# Shaping a minibinder against a RimI-like acetylase

A phenylalanine in a long loop, surrounded by glycines, alanines and prolines, marked this site on the ribosomal protein S18 acetylase RimI-like enzyme from Actinomycetes. Beside the loop, strands and a helix presented charged side chains. The binder was a helical protein of 92 residues.

Target sequence: MLIRDAGAGDLPFLEEITLEAYNWSGPRFTLAWVRSDQMAQRYLAGFPQTGDLGLIAAVDGRDVGAVWARALPAGRAGYGFVAPGIPELTAGVRPEARGRGIGSALLDALIARARQRSLPGLSLSVEDGNAARRIYERAGFEVVGREGNSDTMLLRL

Starting binder sequence: SREAKKRRLAAIKEFGAQADYLYAELFKGSAETVRANEDFKKFLKELREYFKKDDTSTLERRLAKAKSGADVLIAVFLHLKKMLQQAEDALR

All structures here were modeled, and every effect on binding is a prediction, not a measurement.

Binder helix 5 supplied most of the starting contacts, while helix 1 met the target loop and helix 4 reached a strand. Each trial made one change to the running best, initially the starting design, and was compared with it.

## The target loop and its surroundings

Trial 1 made the change K81E in helix 5. Binder K81 had packed against target A77 and F81, hydrogen-bonded to T152 and the backbones of Y79 and F81, and formed a salt bridge with E147. The predicted interface was far worse than that of the running best. The variant could not be placed reliably on the target. Glutamate probably failed because it cannot donate lysine's hydrogen bonds and would repel target E147.

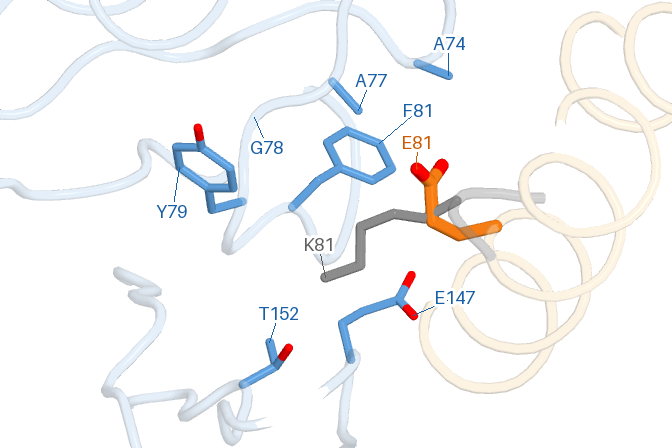
K81E, with the old side chain in gray, the new one in orange, and target residues including Y79, F81, E147 and T152 in blue. Dashes in these pictures mark polar contacts in a single prediction; some don't hold up in repeat predictions, and the text doesn't count them.

Trial 2 tested R62F in helix 4, where the arginine had hydrogen-bonded to the backbone of target V144. With the binder carrying R62F, its predicted affinity fell sharply. No dependable bound arrangement emerged, so the cause was uncertain, but a rigid ring may have fitted poorly beside the strand.

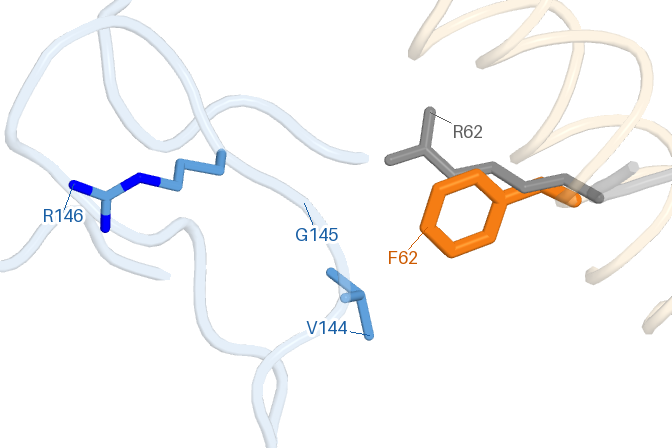
R62F laid onto the earlier design's pose, beside target V144, G145 and R146.

Trial 3 introduced G16I in helix 1, at a glycine that had only grazed target A74. The computed effect on binding was strongly negative. The isoleucine rested against A74, and binder Y23 gained a hydrogen bond to the backbone of target P84. However, binder D20 lost its hold on target A74 and P84, and binder K81 its packing against target A77. The added bulk probably kept the loop from seating closely.

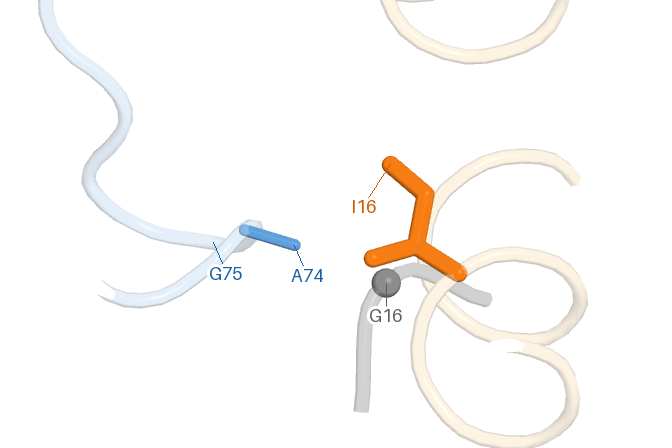
G16I beside target A74 and G75.

Trial 4 made the change E88R in helix 5, where the glutamate had formed a salt bridge with target R42. What E88R produced in the model was much weaker binding. The new arginine found no lasting partner. Binder Y23 and I74 gained contacts with target P84 and I86, respectively, but binder D20 lost its loop contacts and binder F77 left target A74. Replacing attraction with repulsion may have disturbed the fit well beyond the changed residue.

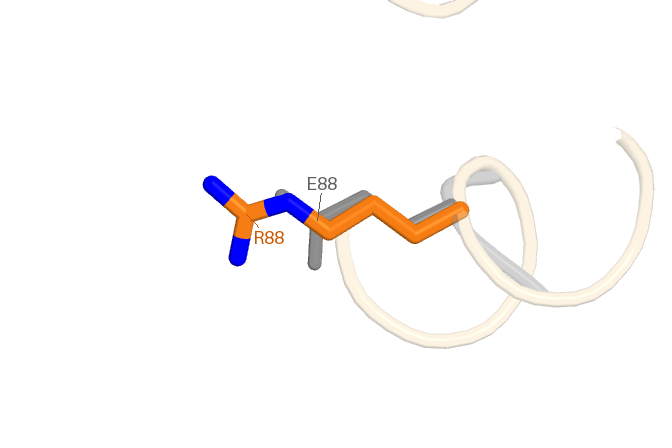
E88R with the old binder laid onto the new pose and no target residue near enough to draw.

Trial 5 tested I74W in helix 5, where the isoleucine had lain against target V82. I74W was a large predicted loss for binding. The model gave no trustworthy placement, plausibly because tryptophan was too large for the space.

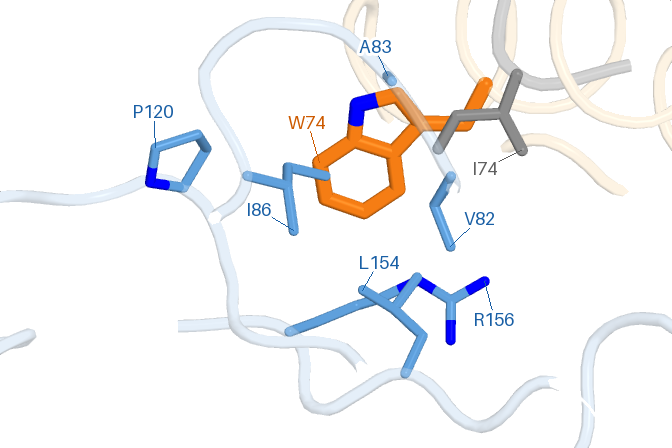
I74W among target residues including V82, I86, P120 and R156.

Trial 6 introduced V34L in helix 2, at a valine with no persistent target contact. The modeled interface came out worse than that of the running best. Leucine also stayed clear of the target, yet the binder shifted. It gained contacts with target G85 and I86, while losing a hydrogen bond to A74 and some packing against A77 and A83. Altered packing within the binder may have been responsible, though the contacts did not establish this.

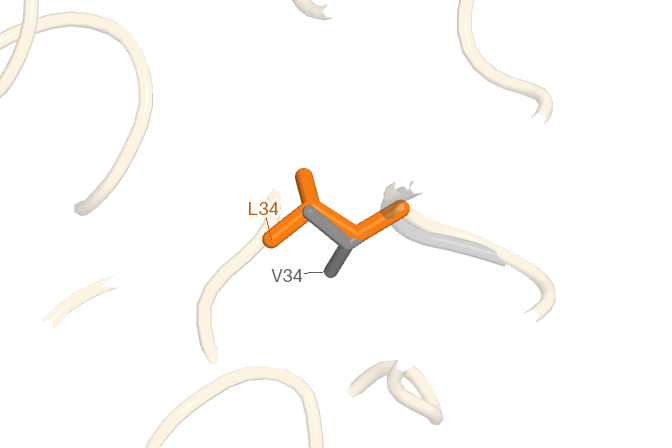
V34L with the old binder laid onto the new pose and no target residue within drawing range.

## The patch around target F81 and the neighboring strand

Trial 7 made the change F77A in helix 5. Binder F77 had covered a nonpolar patch formed by target A74, F81, A83 and P84. With alanine there, the binder's expected affinity fell. Only the contact with target F81 survived at this position. Binder Q85 gained a hydrogen bond to target E147, but this apparently could not repay the lost hydrophobic packing.

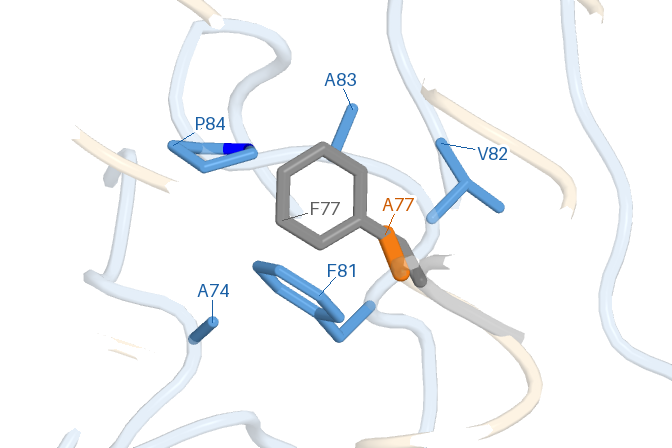
F77A facing target A74, F81, V82, A83 and P84.

Trial 8 tested F77L, replacing the same ring on the same patch. The predicted effect on binding was strongly positive. Leucine kept the contacts with target F81, A83 and P84 but gave up A74. Binder D20 now packed against target A74, and binder K81 against target Y79. Leucine probably filled the patch while letting its neighbors settle closer than the ring had allowed. F77L was carried forward in the running best.

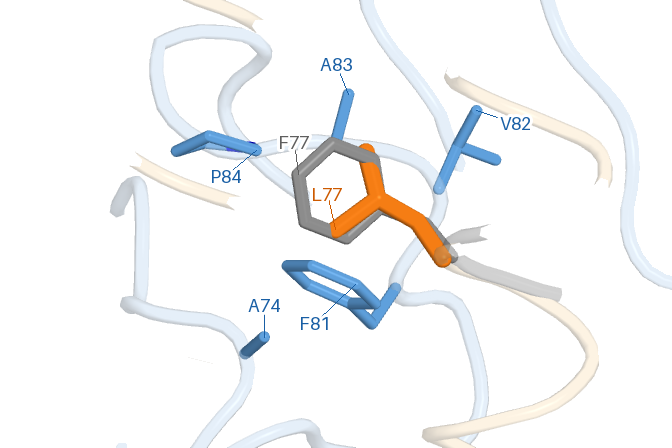
F77L facing target A74, F81, V82, A83 and P84.

Trial 9 introduced R62M, at the arginine that hydrogen-bonded to the backbone of target V144. What it produced was essentially unaltered predicted binding. Methionine only brushed V144, while binder L78 gained packing against target V82 and V144. The hydrogen bond therefore looked dispensable, suggesting that phenylalanine's trouble here had been its shape, since arginine and methionine are both long and flexible. The running best kept R62.

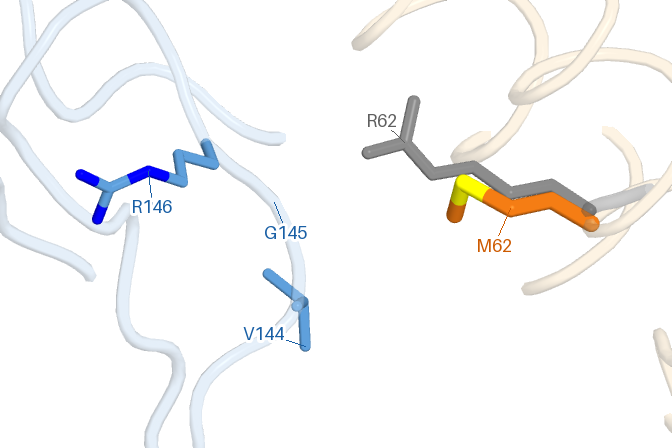
R62M beside target V144, G145 and R146.

Trial 10 made the change L77I, at the leucine resting on target F81, A83 and P84. L77I was a large loss for computed binding. No reliable complex was obtained. Isoleucine matches leucine in size but branches nearer the backbone, which may have suited both the helix and the patch less well.

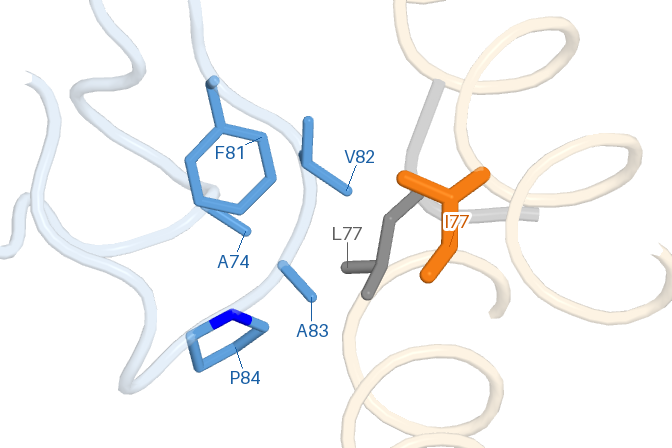
L77I with target A74, F81, V82, A83 and P84.

Trial 11 tested L77D, again replacing the leucine on that nonpolar patch. The predicted interface was far poorer than that of the running best. This variant also lacked a convincing placement. Aspartate would probably have had to shed water to sit there, with no positive partner to offset the cost.

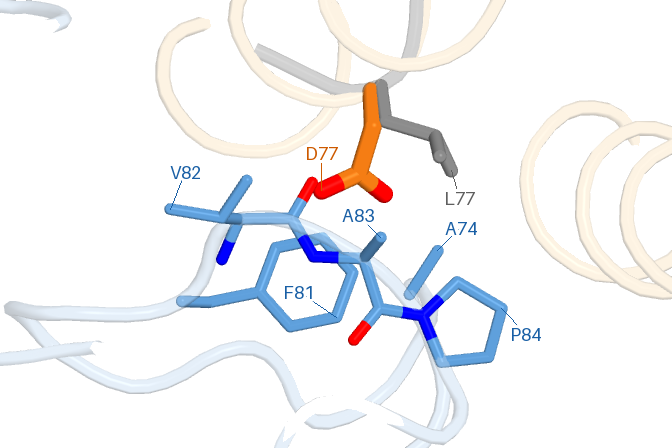
L77D laid onto the earlier design's pose, with target A74, F81, V82, A83 and P84.

## Around target E147

Trial 12 introduced Q85H in helix 5, where the glutamine had only skimmed target G78, Y79 and E147. With the binder carrying Q85H, its predicted affinity rose. Histidine packed against target M39, Y79 and E147, and hydrogen-bonded to E147 and the backbone of A77. Binder K81 gave up its packing against target Y79. A compact ring with polar nitrogens probably suited this mix of nonpolar surface and hydrogen-bond partners. Q85H joined F77L in the running best.

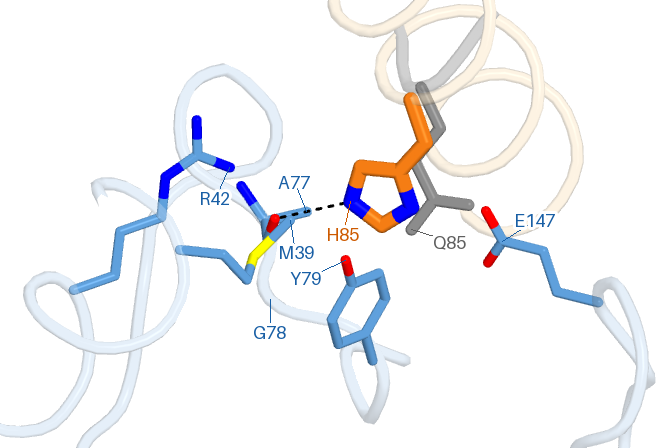
Q85H among target M39, R42, A77, G78, Y79 and E147.

Trial 13 made the change K82H in helix 5, at a lysine in faint contact with target E147. The modeled effect on binding was roughly neutral. The histidine hydrogen-bonded to E147, but binder K81 lost its salt bridge to that same glutamate. One interaction seemed to have been traded for another, and the change was not kept.

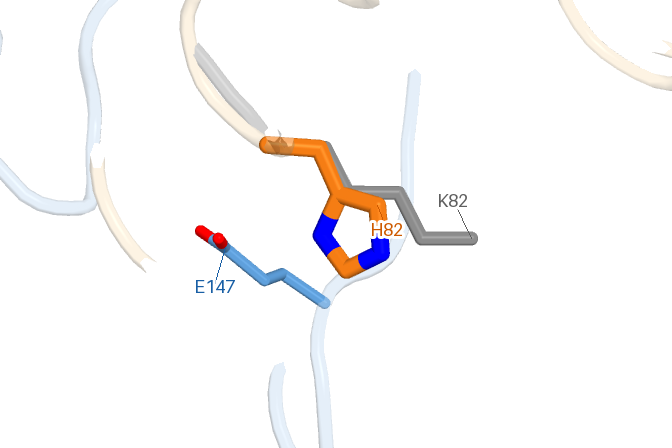
K82H beside target E147.

## The flanks at binder helices 1 and 4

Trial 14 tested D20W in helix 1. Binder D20 had packed against target P73, A74 and P84 and hydrogen-bonded to the A74 backbone. What D20W produced was weaker predicted binding. Tryptophan touched both prolines but lost A74. Binder L77 also parted from target P84, and the salt bridge from binder K81 to target E147 disappeared. A short hydrogen-bond acceptor probably fitted this loop better than a broad ring, and D20 stayed.

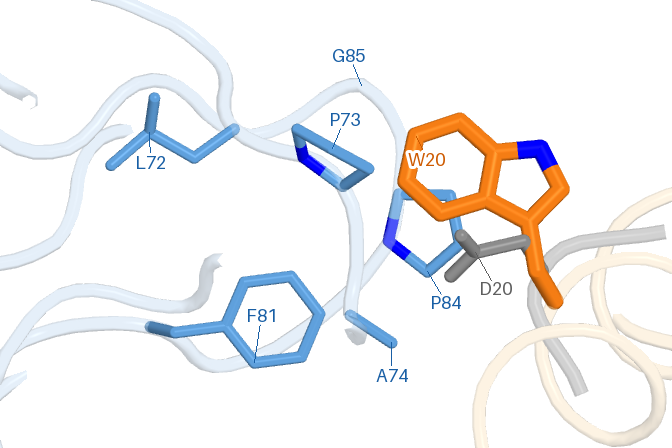
D20W near target residues including P73, A74 and P84.

Trial 15 introduced A10Q in helix 1, where the alanine had made no sustained target contact. A10Q was about binding-neutral in the model. Glutamine found no partner either, presumably because the position lay outside the interface. The alanine was retained.

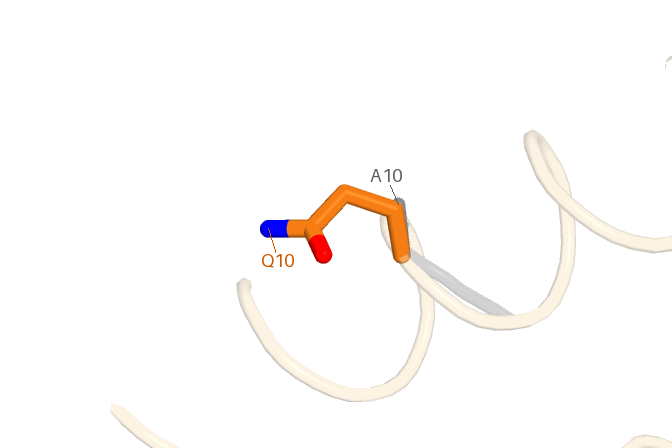
A10Q, with no target residue close enough to draw.

Trial 16 made the change Y23W in helix 1, at a tyrosine lying against target A83 and P84. The predicted interface was about equal to that of the running best. Tryptophan kept both contacts and reached target I86, while binder F27 met target P120 and binder L84 met target R76. These additions apparently brought no net benefit, and the change was not adopted.

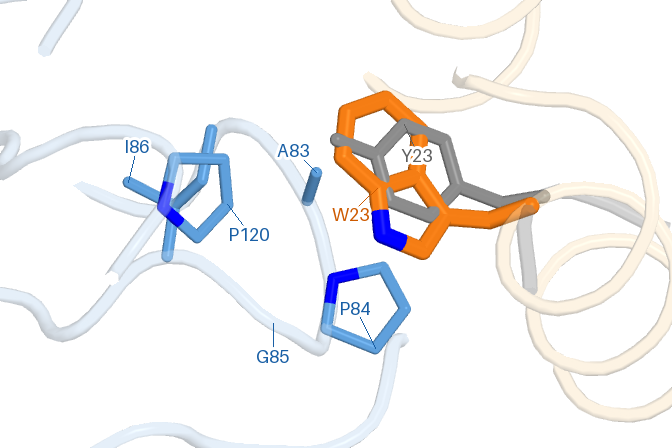
Y23W with target A83, P84, G85, I86 and P120.

Trial 17 tested Y23Q, replacing the same tyrosine on target A83 and P84. With glutamine there, the binder's expected affinity held roughly steady. The new side chain touched only P84. Since both a larger ring and a smaller polar group were tolerated, the extent of packing here probably mattered little. The running best kept Y23.

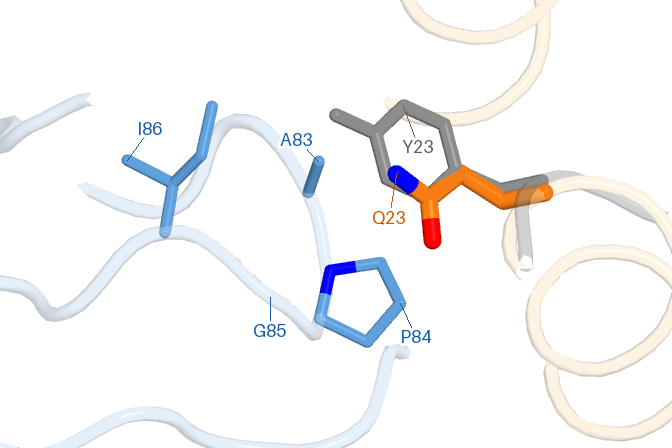
Y23Q with target A83, P84, G85 and I86.

Trial 18 introduced R62M into the design that now carried H85, where the arginine still hydrogen-bonded to the backbone of target V144. The computed effect on binding was close to neutral. Methionine again made only glancing contact with V144, this time without new packing from binder L78. That strengthened the inference that the hydrogen bond contributed little. The change was not kept.

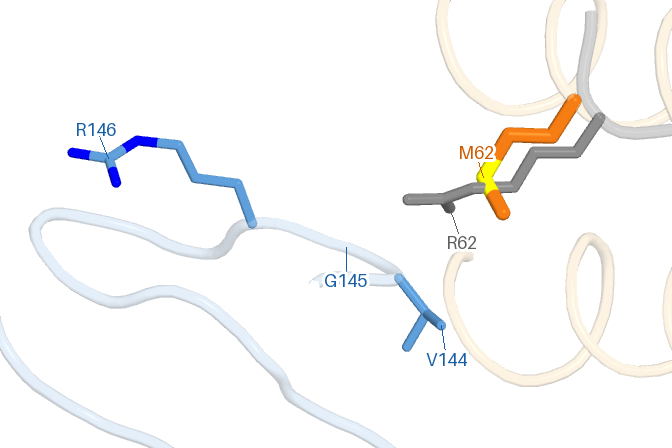
R62M with target V144, G145 and R146.

## The whole interface

The best design overall carried F77L/Q85H. It was predicted to bind far better than the starting design, and its interface was modeled with confidence.

Final binder sequence: SREAKKRRLAAIKEFGAQADYLYAELFKGSAETVRANEDFKKFLKELREYFKKDDTSTLERRLAKAKSGADVLIAVLLHLKKMLHQAEDALR

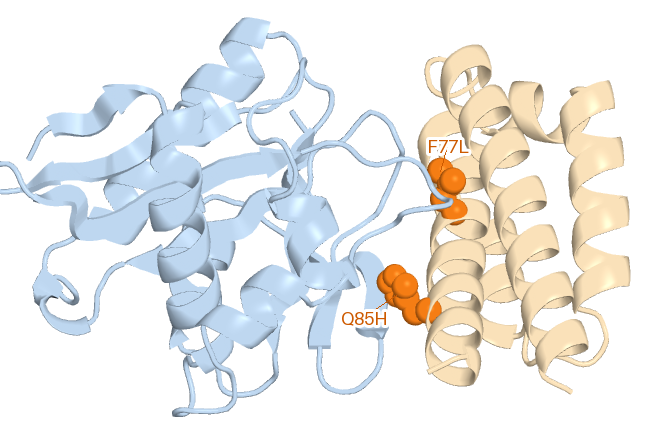
The final complex, with the target in pale blue, the binder in pale orange and the side chains changed by F77L/Q85H as orange spheres.

The predictions favored an interface carried by binder helix 5. At its center, they preferred leucine at binder position 77 against target F81, A83 and P84, lysine at 81 to link the target's loop backbone with E147 and T152, and histidine at 85 to combine packing and hydrogen bonding near target M39, Y79 and E147. Around these, they favored a moderate-sized isoleucine at binder position 74 against target V82, and glutamate at 88 opposite target R42. On helix 1, glycine at 16 and aspartate at 20 suited the close approach to target A74. Apart from position 77, each of these preferences rested on a single comparison.

Binder position 62 accepted long, flexible arginine or methionine, and positions 10, 23 and 82 tolerated the changes tried. The predictions argued against reversing the charge at binder positions 81 or 88, adding bulk at 16, 20 or 74, placing phenylalanine at 62, or using leucine at 34, even though that position lay away from the target. At binder position 77, they favored leucine's particular shape over the tiny, aromatic, beta-branched and charged alternatives tried.